# Redesigning a minibinder against the replicative DNA helicase of prophage L54a

The binder covered a mostly helical surface of the replicative DNA helicase from the Staphylococcus prophage L54a. Leucine, isoleucine, methionine and aromatic side chains formed the middle of this patch, with charged residues and loops around it. The 70-residue minibinder lay against it with its first and third helices.

Target sequence: MTMTNIDVLNTEEAIVSNLMHHPSLLGKLKLKPQMFTDEYIQGFIQYALDTGKVDVTDIYYKSREDKTFISTDRLSKIYSSNGTDKMFFMQDQLNLLESYVLRESIRHASEYQSMPSKSNFKHLMEQLKILDDMKIDKENPTDNYLMEVMDNILSDKPKDFIKNWY

Starting binder: GRRSSAARRRLARLAKVLLLILRIMERQAETPSERRAVREALRELRRGDISGAFKRAREAYRKILPRLDS

All structures and effects on binding described here are computed estimates, and none was measured.

## Design 1: Y61G

Replacing binder Y61 with glycine was expected to enhance affinity. The tyrosine, on the third helix, had rested against target F121, M125 and I162, whereas glycine only grazed that area. Binder Q28 traded its hydrogen bond to target Y112 for packing against Y112 and P116, and binder L65 reached target K118. Removing the ring may have let the helices settle differently, although some packing by binder I21 and I24 was lost. This became the best design so far.

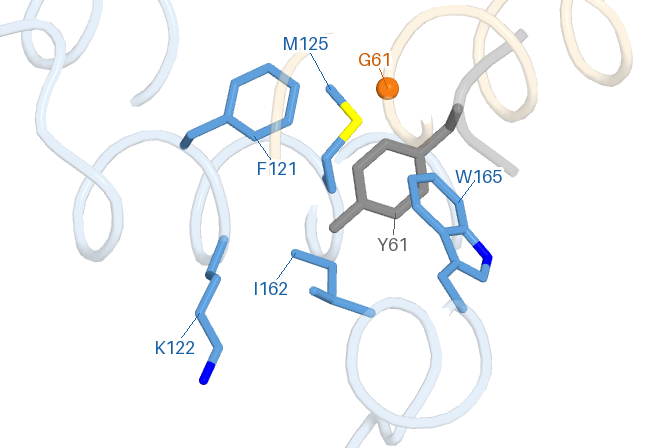
Y61G near target F121, M125 and I162, with the old side chain in gray, the new one in orange and target residues in blue. Here and below, any dashes link polar atoms that lie close in one sampled model; the text counts only contacts that most of the models share.

## Design 2: S51D

With S51D on the third helix, predicted binding was essentially unchanged. Serine had hardly reached target K135. Aspartate formed a salt bridge with it but also came close to target D132, so attraction and repulsion may have cancelled. The replacement was not kept.

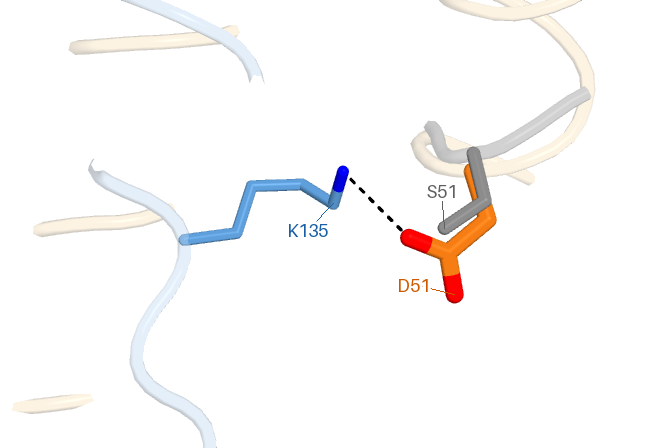
S51D beside target K135.

## Design 3: A7G and R10N

Together, A7G and R10N were expected to hurt binding, and both were dropped. On the first helix, glycine gave up the alanine's packing against target D137. Asparagine preserved the arginine's hydrogen bond to the backbone of target I136 and added one to target E98, but removed a positive charge near that glutamate. Either the lost charge or glycine's poor helix propensity could have mattered.

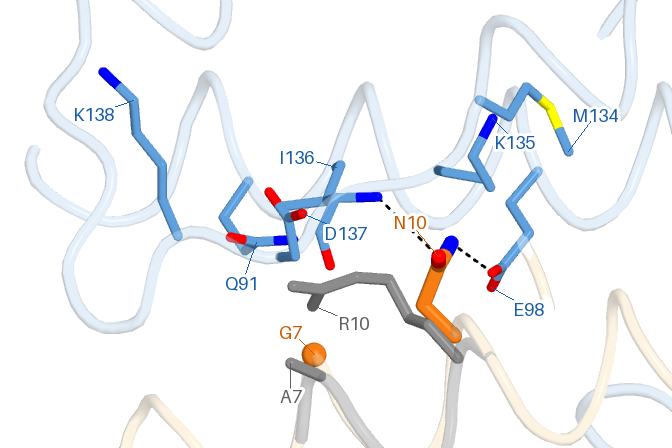
R10N and A7G near target E98, I136 and D137.

## Design 4: R13E

Predicted binding was reduced by R13E, which was discarded. This first-helix arginine had made a salt bridge with target E98 and lain against target L102. Glutamate instead contacted target M1 and T2, hydrogen bonding to the T2 backbone. Those contacts apparently could not repay the loss of a charge pair and its accompanying nonpolar packing.

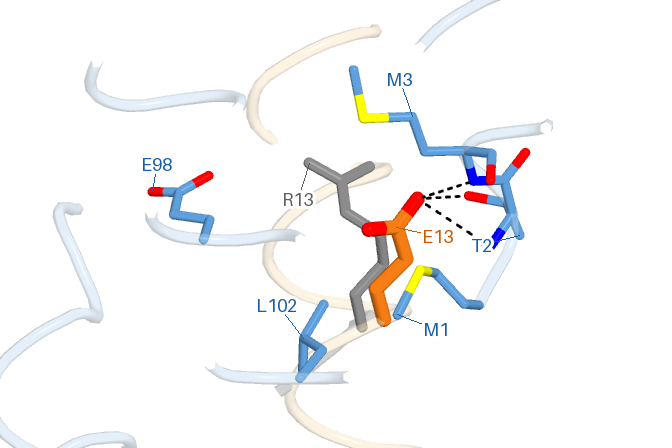
R13E among target M1, T2, E98 and L102.

## Design 5: R13S and L18M

The combination of R13S and L18M was expected to reduce affinity sharply. Serine touched only target M1, again abandoning E98 and L102. Methionine found no stable partner where leucine had brushed target L128 and L131. The whole binder shifted, and although its R10 picked up E98, its L11 and L14 lost packing. This fitted a need for R13, but L18M may have shared the cost. Neither was kept.

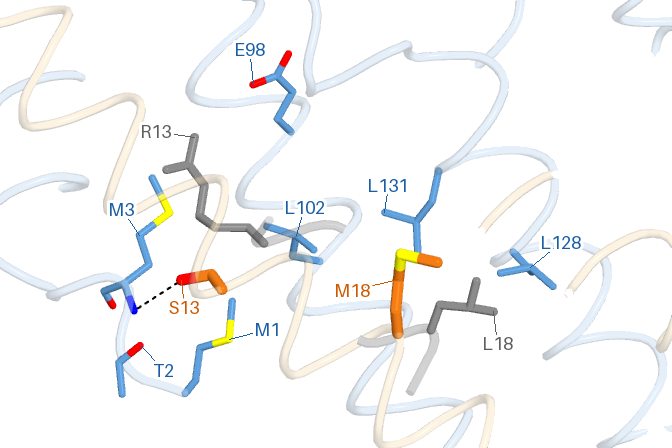
R13S and L18M with target M1, E98, L102, L128 and L131.

## Design 6: L14I and I64R

Predicted binding improved with L14I and I64R. On the first helix, isoleucine retained the leucine's contacts with target L131, M134 and K135. On the third, arginine still lay against target F121 and added a hydrogen bond to target Y112, a sensible use of a long nonpolar stem with a polar tip. Binder R10 also regained a salt bridge to target E98, and binder I21 regained packing on target L128. The credit could not be divided, and both replacements joined Y61G in the best design so far.

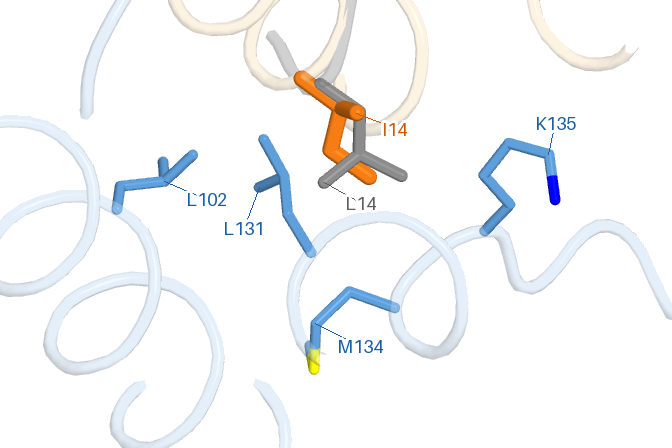
L14I against target L131, M134 and K135.

## Design 7: S51G and A57E

Introducing S51G and A57E was expected to hurt badly, and both were rejected. No reliable binding position emerged, so the new contacts could not be read. Both sites were on the third helix, with the serine just touching target K135 and the alanine close to target M125 and L128. Glutamate may have forced bulk and charge into a nonpolar space, while glycine may have loosened the helix.

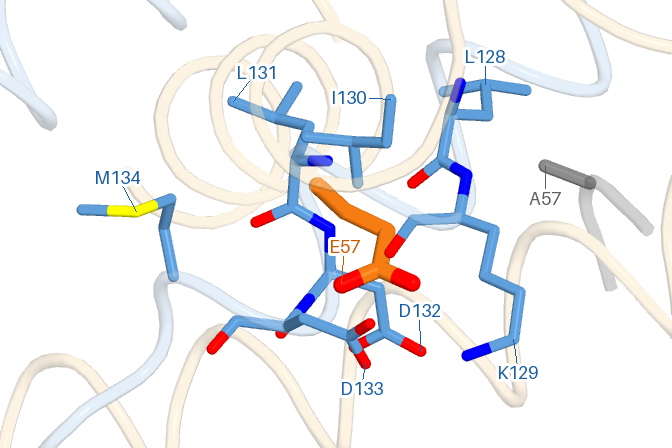
A57E, laid onto the earlier design's pose, near target L128, L131 and D132.

## Design 8: L20P and D69N

L20P with D69N made little difference to predicted binding and was not adopted. Proline lost the leucine's contact with target I106, while binder I21 gained contacts with target S105 and A109. Binder position 69, in the terminal loop, had no lasting contact either way. Proline usually disrupts a helix, and the contacts did not fully explain its tolerance here.

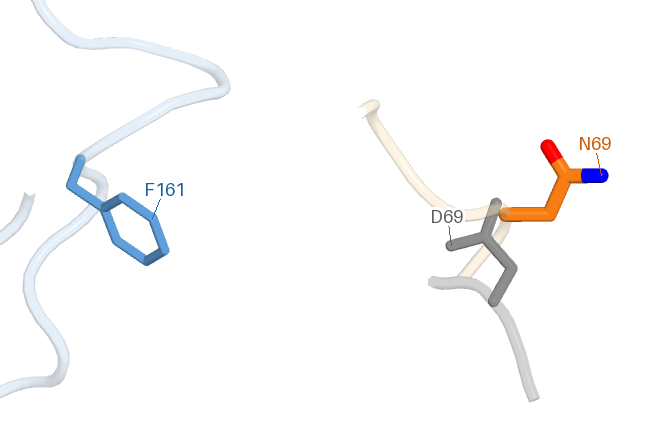
D69N with target F161.

## Design 9: A7G and L68N

Predicted affinity held steady with A7G and L68N, so the best design so far stood. Binder position 7 skimmed target I136 and D137 as either residue. Asparagine lost the loop leucine's packing against target W165, suggesting that this contact was dispensable. The tolerance of A7G also cast suspicion on R10N in design 3, although the background differed.

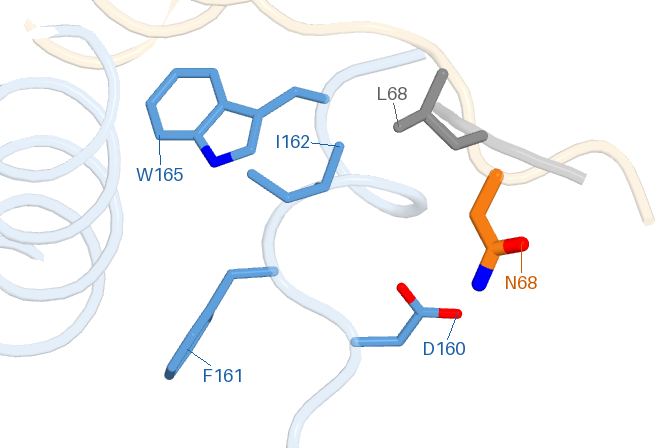
L68N near target D160, F161, I162 and W165.

## Design 10: E34V and D69M

The pair E34V and D69M was expected neither to help nor to hurt, and was left behind. Valine on the second helix lost a glancing contact with target F121, and methionine gained an equally faint one with target I162. Binder R64 also lost its hydrogen bond to target Y112, so that bond may not have been essential.

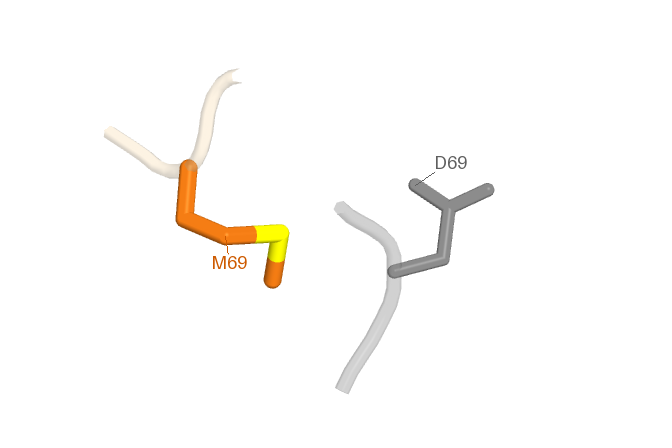
D69M, with the old binder laid onto the new pose and no target residue close enough to draw.

## Design 11: R3P

R3P left predicted binding about where it was and was not retained. Neither side chain engaged the target, and proline is generally easy to accommodate at the start of a helix.

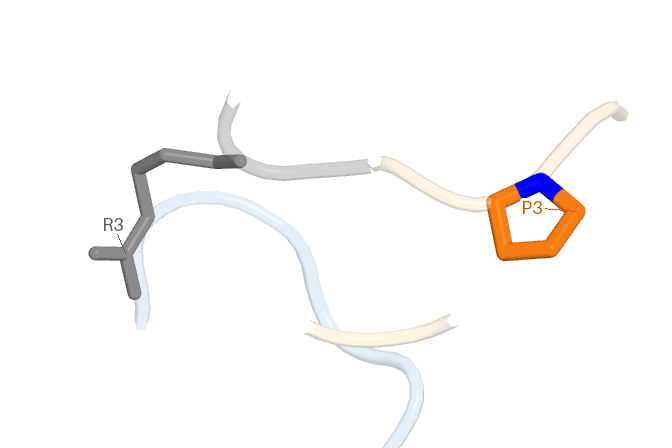
R3P, with the old binder laid onto the new pose and no target residue near enough to show.

## Design 12: F54W and R67F

Predicted binding was greatly reduced by F54W and R67F, and neither was kept. On the third helix, tryptophan preserved the phenylalanine's contacts with target L128, L131, D132 and K135, even adding a hydrogen bond to D132. In the loop, position 67 exchanged target D160 for W165. The contacts did not account for so large a decline, though crowding by the larger ring or loss of positive charge near D160 was possible.

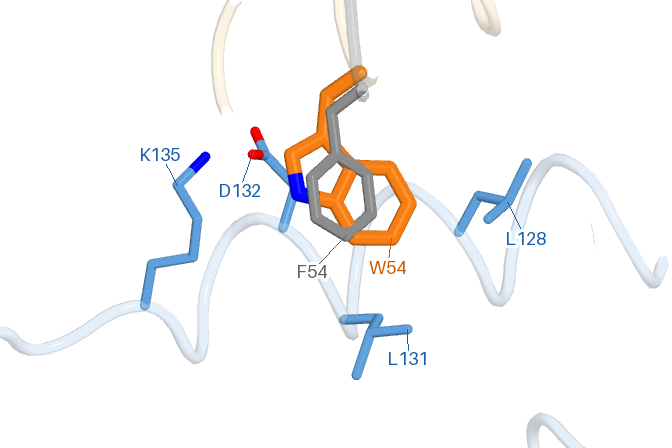
F54W against target L128, L131, D132 and K135.

## Design 13: F54L and D69S

Combining F54L with D69S was expected to reduce affinity, and the pair was dropped. Leucine still met target L131, D132 and K135 but no longer packed against L128, and binder V17 lost target L131. Since binder position 69 had no steady partner before or after, an underfilled site at 54 seemed the likelier cause.

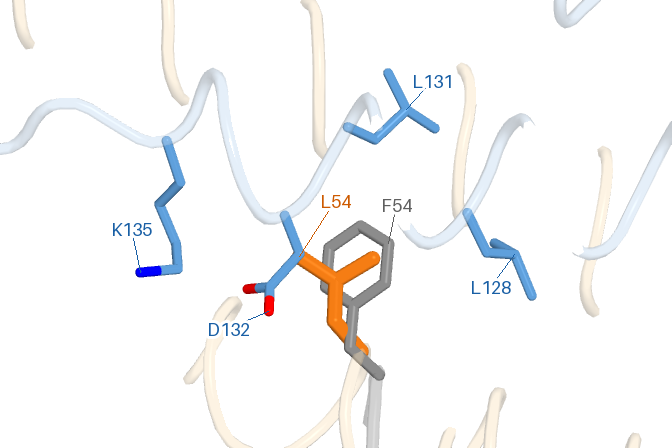
F54L beside target L128, L131, D132 and K135.

## Design 14: S4K and S51D

No appreciable change in affinity was expected from S4K and S51D, which were not carried forward. Lysine, early in the first helix, barely reached target E139, like the serine before it. Aspartate again paired with target K135 while approaching D132, repeating the compromise of design 2.

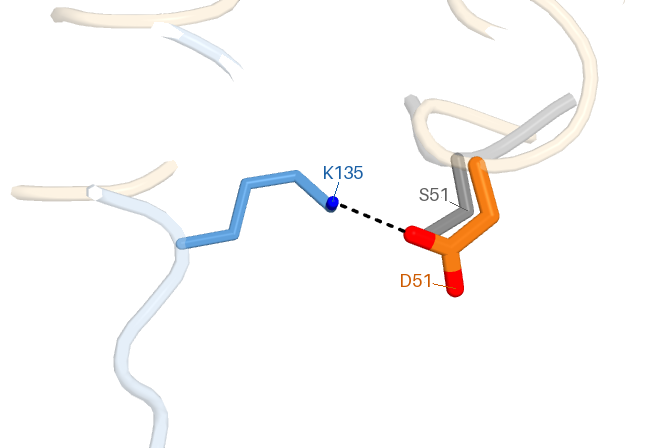
S51D next to target K135.

## Design 15: I21L and R64N

I21L together with R64N was expected to hurt, and both were discarded. Leucine, on the first helix, kept target L124 but exchanged L128 for A109. Asparagine maintained the arginine's contacts with target Y112 and F121, although neighbouring binder L65 lost target K118 and binder M25 lost F121. Altered branching at 21 or the shorter, uncharged side chain at 64 could have worsened the fit.

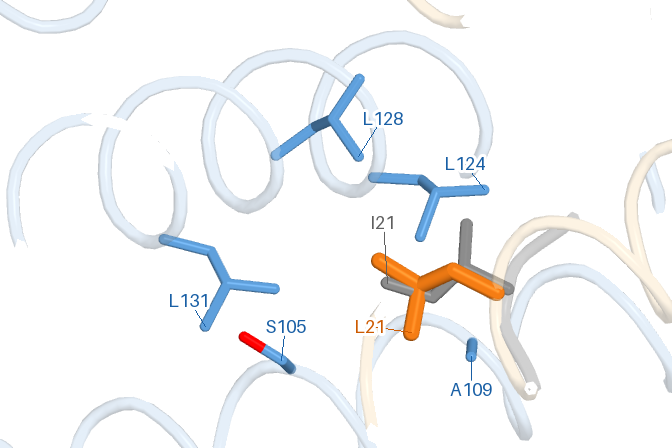
I21L among target S105, A109, L124 and L128.

## Design 16: E34H

With E34H, predicted binding was about the same, and the replacement was not kept. Histidine only grazed target F121, as glutamate had, so the second helix seemed to offer little at this position.

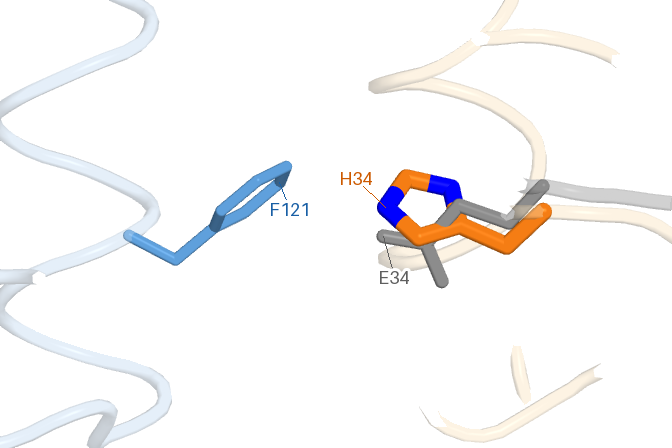
E34H near target F121.

## Design 17: M25P and L68A

A large loss of affinity was expected from M25P and L68A, and both were rejected. The binder could not be placed with confidence. Methionine had covered target F121 and M125, and leucine had touched target W165. Because L68N had been tolerated, proline was the stronger suspect, as it would shorten a central side chain and might bend the first helix.

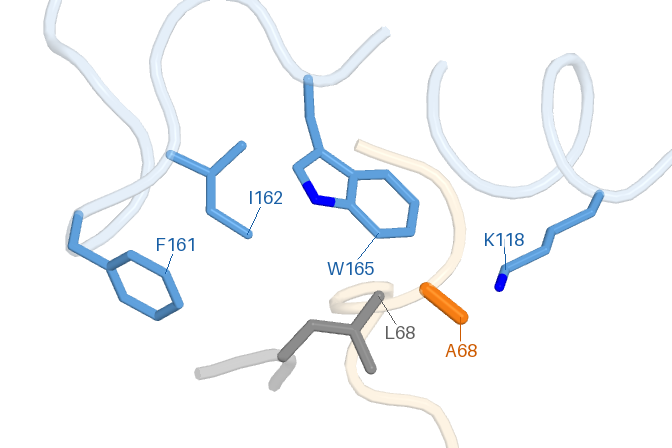
L68A, laid onto the earlier design's pose, near target K118, F161, I162 and W165.

## The final design

The best overall was design 6, carrying L14I, Y61G and I64R. Its predicted binding was greatly improved over the start, and its interface was modelled with confidence.

Final binder: GRRSSAARRRLARIAKVLLLILRIMERQAETPSERRAVREALRELRRGDISGAFKRAREAGRKRLPRLDS

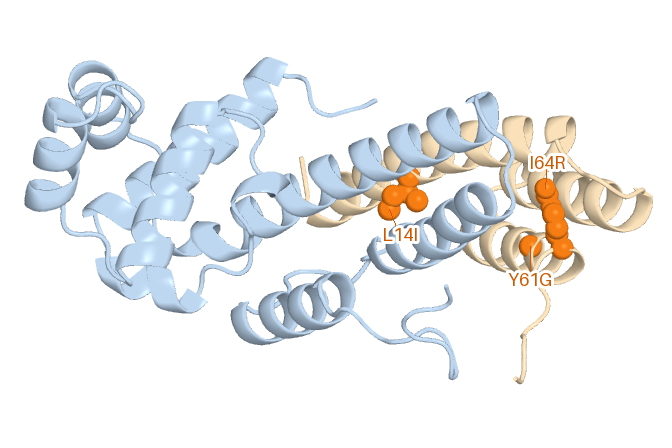
The final complex, with the target in pale blue, the binder in pale orange and the side chains that differ from the start as orange spheres.

## What this target wants from a binder

The predictions favored a nonpolar stripe along the binder's first helix. Binder I14, V17, I21, I24 and M25 covered the target from M134 and L131, across L102, L128 and A109, to F121 and M125. Beside this stripe, arginines at binder positions 10 and 13 complemented target E98, with the clearest evidence at 13.

On the third helix, the predictions favored phenylalanine at 54 against target L128 and L131, and glycine over tyrosine at 61. Arginine at 64 suited target Y112 and F121, though its benefit was never separated from that of L14I. Replacements at binder positions 3, 4, 34 and 69 offered no predicted gain, nor did an aspartate at 51 between opposite target charges.

The clearest thing to avoid was an acid at binder position 13. Proline at 25, glutamate at 57, asparagine at 10, and tryptophan or leucine at 54 also appeared in designs with poorer predicted binding, though always alongside another replacement.